# Supplementary Note: Sequence changes in an antibody Fv modelled against a Bacteroidota alpha/beta fold hydrolase

A tryptophan near the start of a surface helix is the most distinctive feature of this site: a broad, flat aromatic side chain on which a binder can build a nonpolar contact. The target is an alpha/beta fold hydrolase from Bacteroidota, and the sequence studied may be only one domain of it.

Target sequence: MEYKEFNHIKCFVNGIRLHVRMAGDGQPVLLMHGWLGTSYSWRHVAPKLVAAGYRVICPDMRGNGDSDKPLHGYDGLSLVEDMRQMLPQLGVTGKVHAAGWIMGQYGWS

The tryptophan is Trp42. Its helix also offers Ser41, Arg43, His44, Val45, Lys48, Leu49, Ala51 and Ala52, so greasy and basic patches lie side by side. Loop residues Met32 to Trp35 and the helical residue Trp101 complete the surroundings.

The binder is an antibody Fv with a heavy chain (HC) and a light chain (LC), numbered sequentially along each chain.

Starting Fv, HC then LC: VH: QVQLQESGPGLVKPSETLSLTCAVSGYSIIDFILWGWIRQPPGKGLEWIGSILYFGLAFYNPSLKSRVTISVDTSKNQFSLKLSSVTAADTAVYYCAGLRDEGSLFDNWGQGTLVTVSS VL: QSVLTQPPSVSAAPGQKVTISCSGSSSNIGDNEVSWYQQLPGTAPKKLIYDNSNRPSGIPDRFSGSKSGTSATLGITGLQTGDEADYYCGTLGAKLIVVFGGGTKLEIK

In the starting model, HC Ile33 packed against target Ser41, Trp42 and Val45, and HC Phe55 reached Val29, Leu31 and His97. LC Leu96 covered Val45, Lys48 and Leu49, while LC Glu33 formed a salt bridge with Lys48.

All structures were predicted, and the effect of each sequence change was inferred from the model's own assessment of the interface; nothing was measured. Each mutant is compared with the reference, meaning the best design up to that point.

## 1. HC Asp101→Glu

The HC Asp101→Glu substitution, in CDR-H3, was predicted to be tolerated, with binding essentially unchanged; the reference stayed as it was. Asp101 had only grazed target Arg43, and Glu101 made no steady contact with the target. Both side chains are acidic, so the near-neutral result probably reflects a conservative change at a marginal contact.

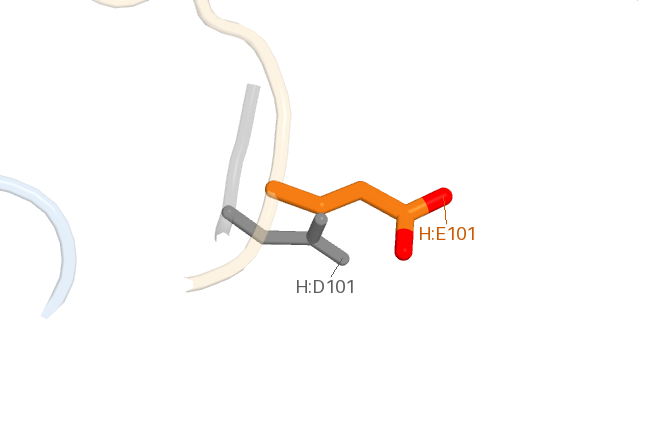
Close-up of HC Asp101→Glu, with the old side chain in gray and the new one in orange; target residues are blue where drawn, but none was close enough here. Throughout, dashed lines are the polar contacts of just the one model drawn; the discussion ignores those that don't recur across predictions.

## 2. LC Ala94→Glu

With LC Ala94→Glu, in CDR-L3, predicted binding was stronger, and the mutant became the new reference. Ala94 had sat at the edge of contact with target Lys48 and Ala51; Glu94 kept only a light touch on Ala51. Elsewhere, the hydrogen bond from HC Asp31 to the backbone of Trp35 disappeared. A negative charge in the neighbourhood of Lys48 may have helped, but no salt bridge was modelled, so the contacts alone do not account for the gain.

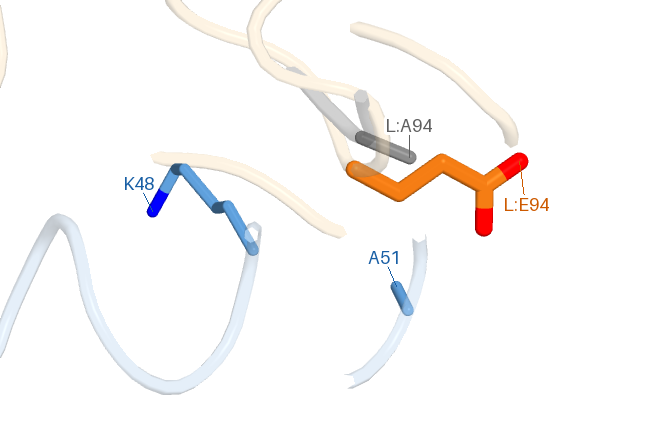
Close-up of LC Ala94→Glu, with target residues Lys48 and Ala51.

## 3. HC Leu53→Ile/LC Asn32→Tyr

This mutant paired HC Leu53→Ile, in CDR-H2, with LC Asn32→Tyr, in CDR-L1. It was much less likely to bind, by the model, and was not carried forward. Local contacts actually looked fuller: Ile53 packed against Trp42, where Leu53 had lightly touched Trp42, Val45 and Leu49, and Tyr32 lay against Lys48, which Asn32 had only brushed. At the periphery, HC Thr74 lost its packing on Trp101 and its hydrogen bond to Gln105, and HC Leu57 lost Tyr54. The new contacts do not explain the large drop, and the two substitutions cannot be separated.

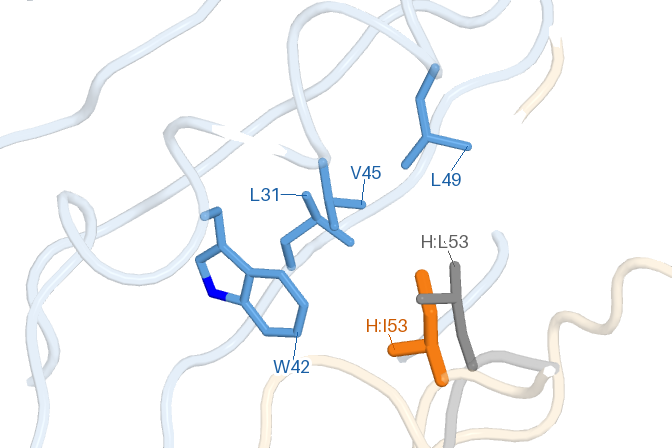
Close-up of HC Leu53→Ile, with target residues Leu31, Trp42, Val45 and Leu49.

## 4. HC Ile33→Phe/HC Leu53→Val

HC Ile33→Phe, in CDR-H1, and HC Leu53→Val, in CDR-H2, were together predicted to be strongly damaging, and the reference was kept. Ile33 had packed against Ser41, Trp42 and Val45. Phe33 held Trp42 and Val45 and added Leu31 and Leu49, but the whole pose shifted. Val53 made no steady contact, and HC Tyr54 lost both its packing on Trp42 and its hydrogen bond to the backbone of Met32. The larger Phe33 may have been too bulky for the original arrangement, although the smaller Val53 could also have contributed.

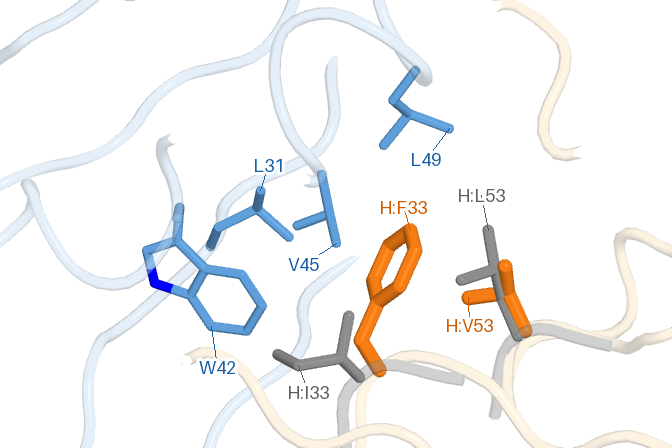
Close-up of HC Ile33→Phe and HC Leu53→Val, with the old binder laid onto the new pose and target residues Leu31, Trp42, Val45 and Leu49.

## 5. HC Gly103→Asp/LC Leu92→Thr

Combining HC Gly103→Asp, in CDR-H3, with LC Leu92→Thr, in CDR-L3, sent computed binding down sharply; neither substitution was retained. Asp103 grazed His44 much as Gly103 had, and Thr92 still packed against Lys48 as Leu92 had. HC Leu53 gained packing on Leu49, while HC Thr74 lost Trp101 and Gln105. Thr is smaller and more polar than Leu, which may have weakened the nonpolar cover over Lys48, but the pair leaves the cause open.

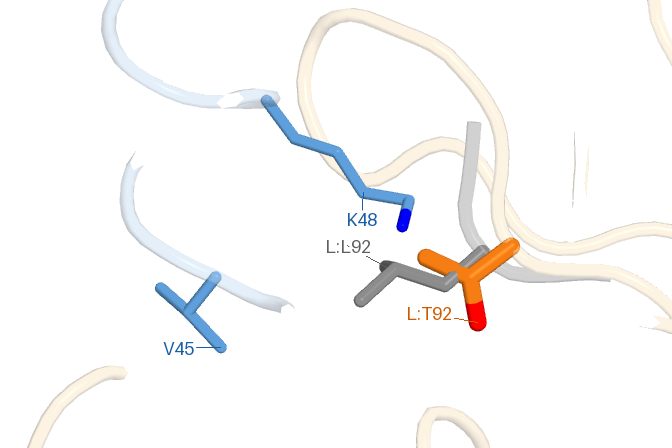
Close-up of LC Leu92→Thr, with target residues Val45 and Lys48.

## 6. HC Asp101→Leu/HC Gly103→Ser/LC Gly93→Ser

This triple mutant carried HC Asp101→Leu and HC Gly103→Ser in CDR-H3, and LC Gly93→Ser in CDR-L3. It ranked far lower than the reference, which remained in place. Leu101 packed against Ser41, whereas Asp101 had skimmed Arg43. Ser103 and Ser93 stayed at the margins of His44 and Lys48, like the glycines they replaced. LC Lys95 gained a backbone-to-backbone hydrogen bond with Lys48, but HC Ile33 lost Ser41, and HC Phe55 and Thr74 both lost Trp101. Removing a negative charge near Arg43 may have been one cost; the three effects were not isolated.

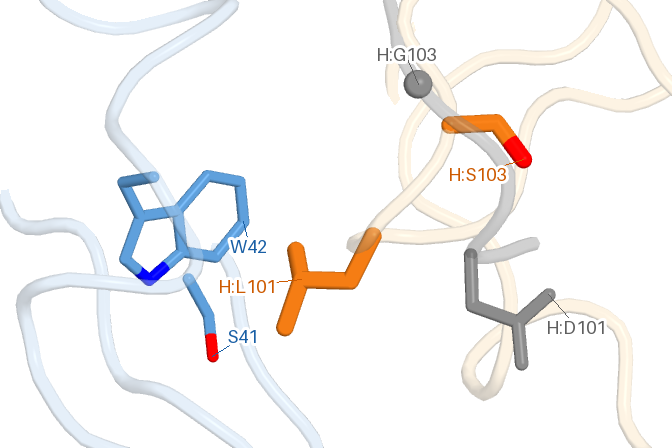
Close-up of HC Asp101→Leu and HC Gly103→Ser, with the old binder laid onto the new pose and target residues Ser41 and Trp42.

## 7. LC Leu96→Asp

The single substitution LC Leu96→Asp, in CDR-L3, was predicted to be severely damaging, so Leu96 stayed. In the reference, Leu96 packed against Lys48 and Leu49. With Asp96 the model could not place the binder with confidence, so no new contacts can be described. The likely problem is a short, charged side chain where a nonpolar one had covered Leu49; proximity to Lys48 evidently did not compensate in the prediction.

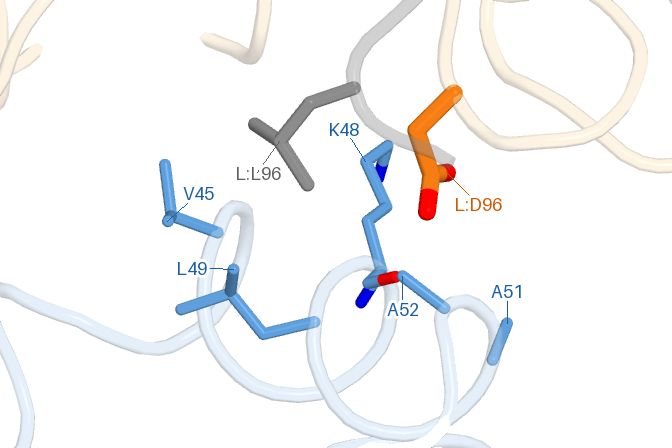
Close-up of LC Leu96→Asp, with the mutant laid onto the earlier design's pose and target residues Val45, Lys48, Leu49, Ala51 and Ala52.

## 8. LC Gly93→Asn

For LC Gly93→Asn, in CDR-L3, predicted binding was weaker, and the reference did not change. Asn93 touched Lys48 only lightly, just as Gly93 had. HC Asp31 regained its hydrogen bond to the backbone of Trp35 and HC Leu53 packed against Trp42, yet LC Lys95 lost Ala52 and HC Thr74 lost its hydrogen bond to Gln105. The added side chain brought bulk without a firmer contact, which may be why it did not pay.

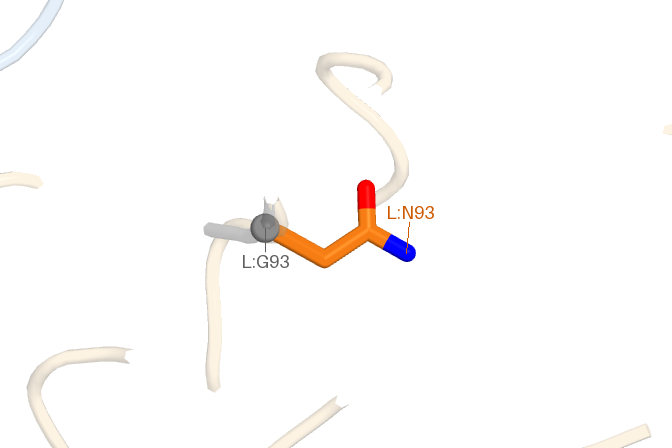
Close-up of LC Gly93→Asn; no target residue was close enough to be drawn.

## 9. HC Ser104→Thr

HC Ser104→Thr, in CDR-H3, was much less likely to bind, by the model, and Ser104 was retained. Both residues packed against His44. The mutant even gained hydrogen bonds to Lys48, from LC Asn32 and from the backbone of LC Leu92. Against that, HC Phe55 and Thr74 lost Trp101, and Thr74 also lost Gln105. The extra methyl group may have been poorly accommodated, but the contacts at His44 do not show why the fall was so large.

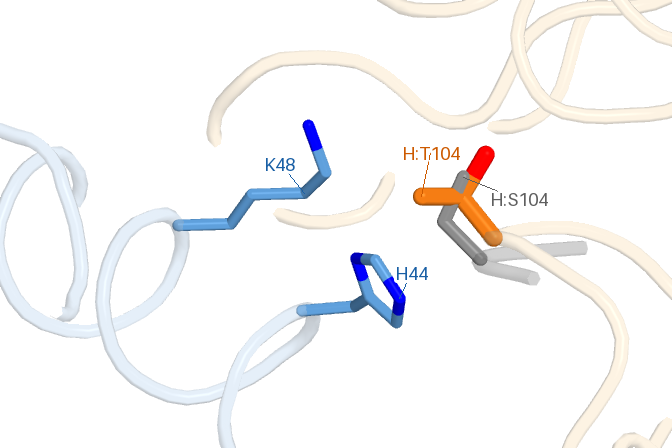
Close-up of HC Ser104→Thr, with target residues His44 and Lys48.

## 10. HC Ile33→Asn

Substitution HC Ile33→Asn, in CDR-H1, lowered computed binding, and Ile33 remained in the reference. Asn33 formed a hydrogen bond to the backbone of Ser41 and still packed against Trp42, but the packing that Ile33 had made on Val45 was gone. A polar side chain probably suited this nonpolar surface less well, and the new hydrogen bond did not make up the difference in the prediction.

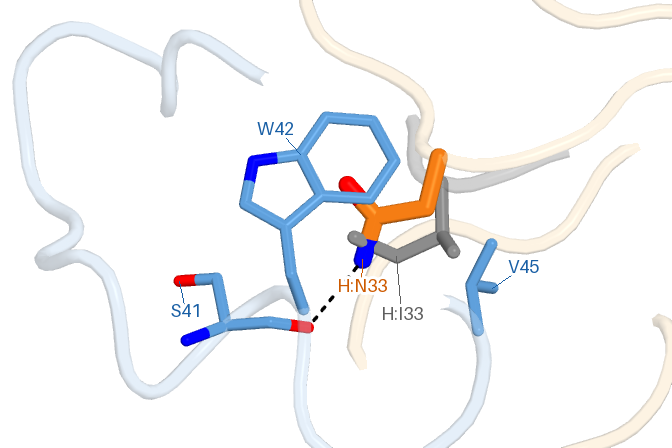
Close-up of HC Ile33→Asn, with target residues Ser41, Trp42 and Val45.

## 11. HC Tyr54→Gly/HC Phe59→Ser/LC Leu96→His

Here HC Tyr54→Gly and HC Phe59→Ser, both in CDR-H2, were joined by LC Leu96→His, in CDR-L3. The combination was predicted to be profoundly damaging, and none of it was kept. In the reference, Tyr54 packed against Trp42 and Trp101 and hydrogen-bonded to the backbone of Met32; Phe59 packed against Leu49, and Leu96 against Lys48 and Leu49. No reliable placement emerged for the mutant. Losing two large aromatic side chains and a leucine together plausibly removed much of the nonpolar contact, though their shares are unknown.

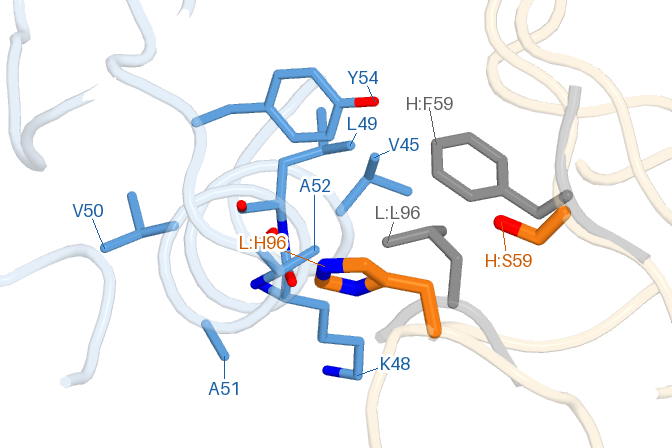
Close-up of LC Leu96→His and HC Phe59→Ser, with the mutant laid onto the earlier design's pose and target residues Val45, Lys48, Leu49, Val50, Ala51, Ala52 and Tyr54.

## 12. HC Ile33→Lys/LC Gly93→Glu/LC Glu94→Ala

This mutant combined HC Ile33→Lys, in CDR-H1, with LC Gly93→Glu and LC Glu94→Ala, in CDR-L3, the last reversing an earlier change. It ranked far below the reference, which stood. Lys33 packed against the same Ser41, Trp42 and Val45 as Ile33, while Glu93 and Ala94 made no steady contact. HC Thr74 again lost Trp101 and Gln105. A positive charge on a nonpolar patch is a plausible liability, but the triple change does not isolate it.

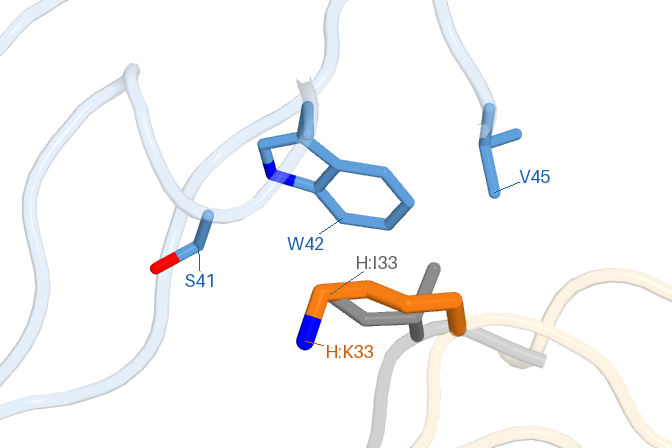
Close-up of HC Ile33→Lys, with target residues Ser41, Trp42 and Val45.

## 13. LC Gly93→Gln

LC Gly93→Gln, in CDR-L3, was predicted to be damaging, to a moderate degree, and Gly93 stayed in the reference. Gln93 only skirted Lys48, as Gly93 had. The neighbouring LC Lys95 gained a backbone-to-backbone hydrogen bond with Lys48, without a net benefit in the prediction. As with Asn93, a larger side chain may simply have added bulk without useful contact.

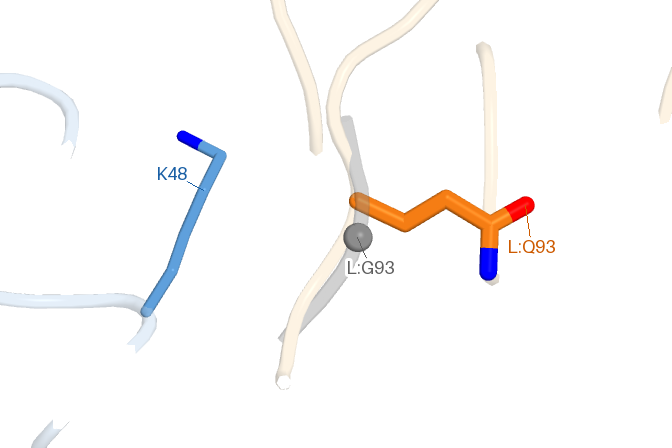
Close-up of LC Gly93→Gln, with target residue Lys48.

## 14. HC Ile33→Val/HC Asp101→Glu

HC Ile33→Val, in CDR-H1, together with HC Asp101→Glu, in CDR-H3, was predicted to be advantageous, and both substitutions entered the new reference. Val33 kept the packing of Ile33 on Ser41, Trp42 and Val45. The backbone of Glu101 hydrogen-bonded to Arg43, where Asp101 had made only slight contact. HC Ile30 gained Gly34 and Trp35, while LC Glu33 lost His44. Glu101 alone had been neutral in the starting design, so Val33 may have mattered more, perhaps as a smaller nonpolar fit; the background had changed, however, and the pair was not separated.

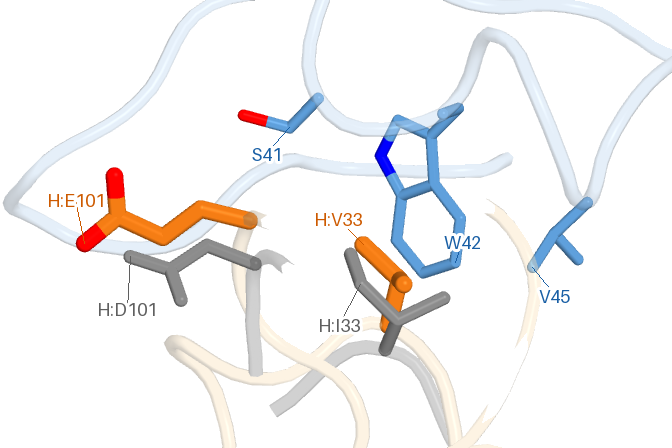
Close-up of HC Ile33→Val and HC Asp101→Glu, with target residues Ser41, Trp42 and Val45.

## 15. HC Ile30→His/HC Gly103→Ala/LC Glu33→Leu

With HC Ile30→His in CDR-H1, HC Gly103→Ala in CDR-H3 and LC Glu33→Leu in CDR-L1, predicted binding was stronger again, and all three became part of the reference. Ile30 had packed against Gly34 and Trp35; His30 instead packed against Met32 and Trp101 and hydrogen-bonded to the backbone of Met32. Ala103 stayed at the fringe of His44. Leu33 gave up the salt bridge of LC Glu33 with Lys48 for a faint touch on His44. HC Glu101 also gained packing on, and a hydrogen bond to, Ser41. His30, both polar and aromatic, offers the clearest possible reason, but the gain belongs to the combination.

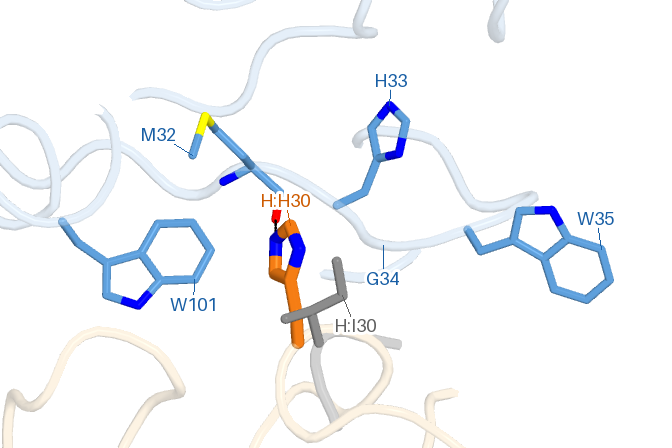
Close-up of HC Ile30→His, with target residues Met32, His33, Gly34, Trp35 and Trp101.

## The final design

This last mutant was the best of the series, and its computed binding was far stronger than that of the starting design. It carried HC Ile30→His, Ile33→Val, Asp101→Glu and Gly103→Ala, with LC Glu33→Leu and Ala94→Glu. The model was confident in its interface; whether it binds in reality is unknown.

Final Fv, HC then LC: VH: QVQLQESGPGLVKPSETLSLTCAVSGYSIHDFVLWGWIRQPPGKGLEWIGSILYFGLAFYNPSLKSRVTISVDTSKNQFSLKLSSVTAADTAVYYCAGLREEASLFDNWGQGTLVTVSS VL: QSVLTQPPSVSAAPGQKVTISCSGSSSNIGDNLVSWYQQLPGTAPKKLIYDNSNRPSGIPDRFSGSKSGTSATLGITGLQTGDEADYYCGTLGEKLIVVFGGGTKLEIK

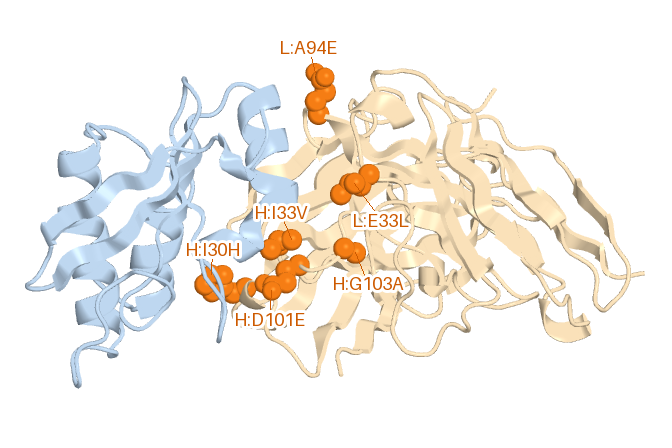
The whole final complex, with the target in pale blue, the binder in pale orange and the side chains that differ from the start as orange spheres.

## What this target wants from a binder

The predictions favored a compact, nonpolar residue at HC 33, facing Ser41, Trp42 and Val45. Valine appeared in an improved pair, asparagine alone was worse, and phenylalanine and lysine appeared only in combinations that did much worse. At LC 96 they favored leucine over Lys48 and Leu49: aspartate alone was severely damaging, and histidine failed within a triple mutant.

HC Tyr54, Phe55 and Phe59 supplied aromatic contacts across Trp42, Trp101, Leu31, Leu49 and neighbouring residues. Keeping them is the cautious choice, although Phe55 was never varied and the other two were lost only together. HC His30 added a polar and aromatic contact at Met32 and Trp101 in a successful combination.

Near the basic residues, the predictions favored LC Glu94 and accepted HC Glu101, but acidity was no general remedy: LC Asp96 failed, and the final design did without the salt bridge from LC Glu33 to Lys48. LC Gly93 was best left alone, since asparagine and glutamine each weakened predicted binding, and serine and glutamate appeared only in poor combinations. HC Ser104 was also best kept, as even threonine was costly. At HC 103, alanine was compatible with improvement, while aspartate and serine occurred only in mutants that fared badly for reasons not isolated.

Overall, the predictions favored preserving the nonpolar core around Trp42, Val45 and Leu49, and making polar changes at its edges. A new local contact was not a dependable sign of a better design.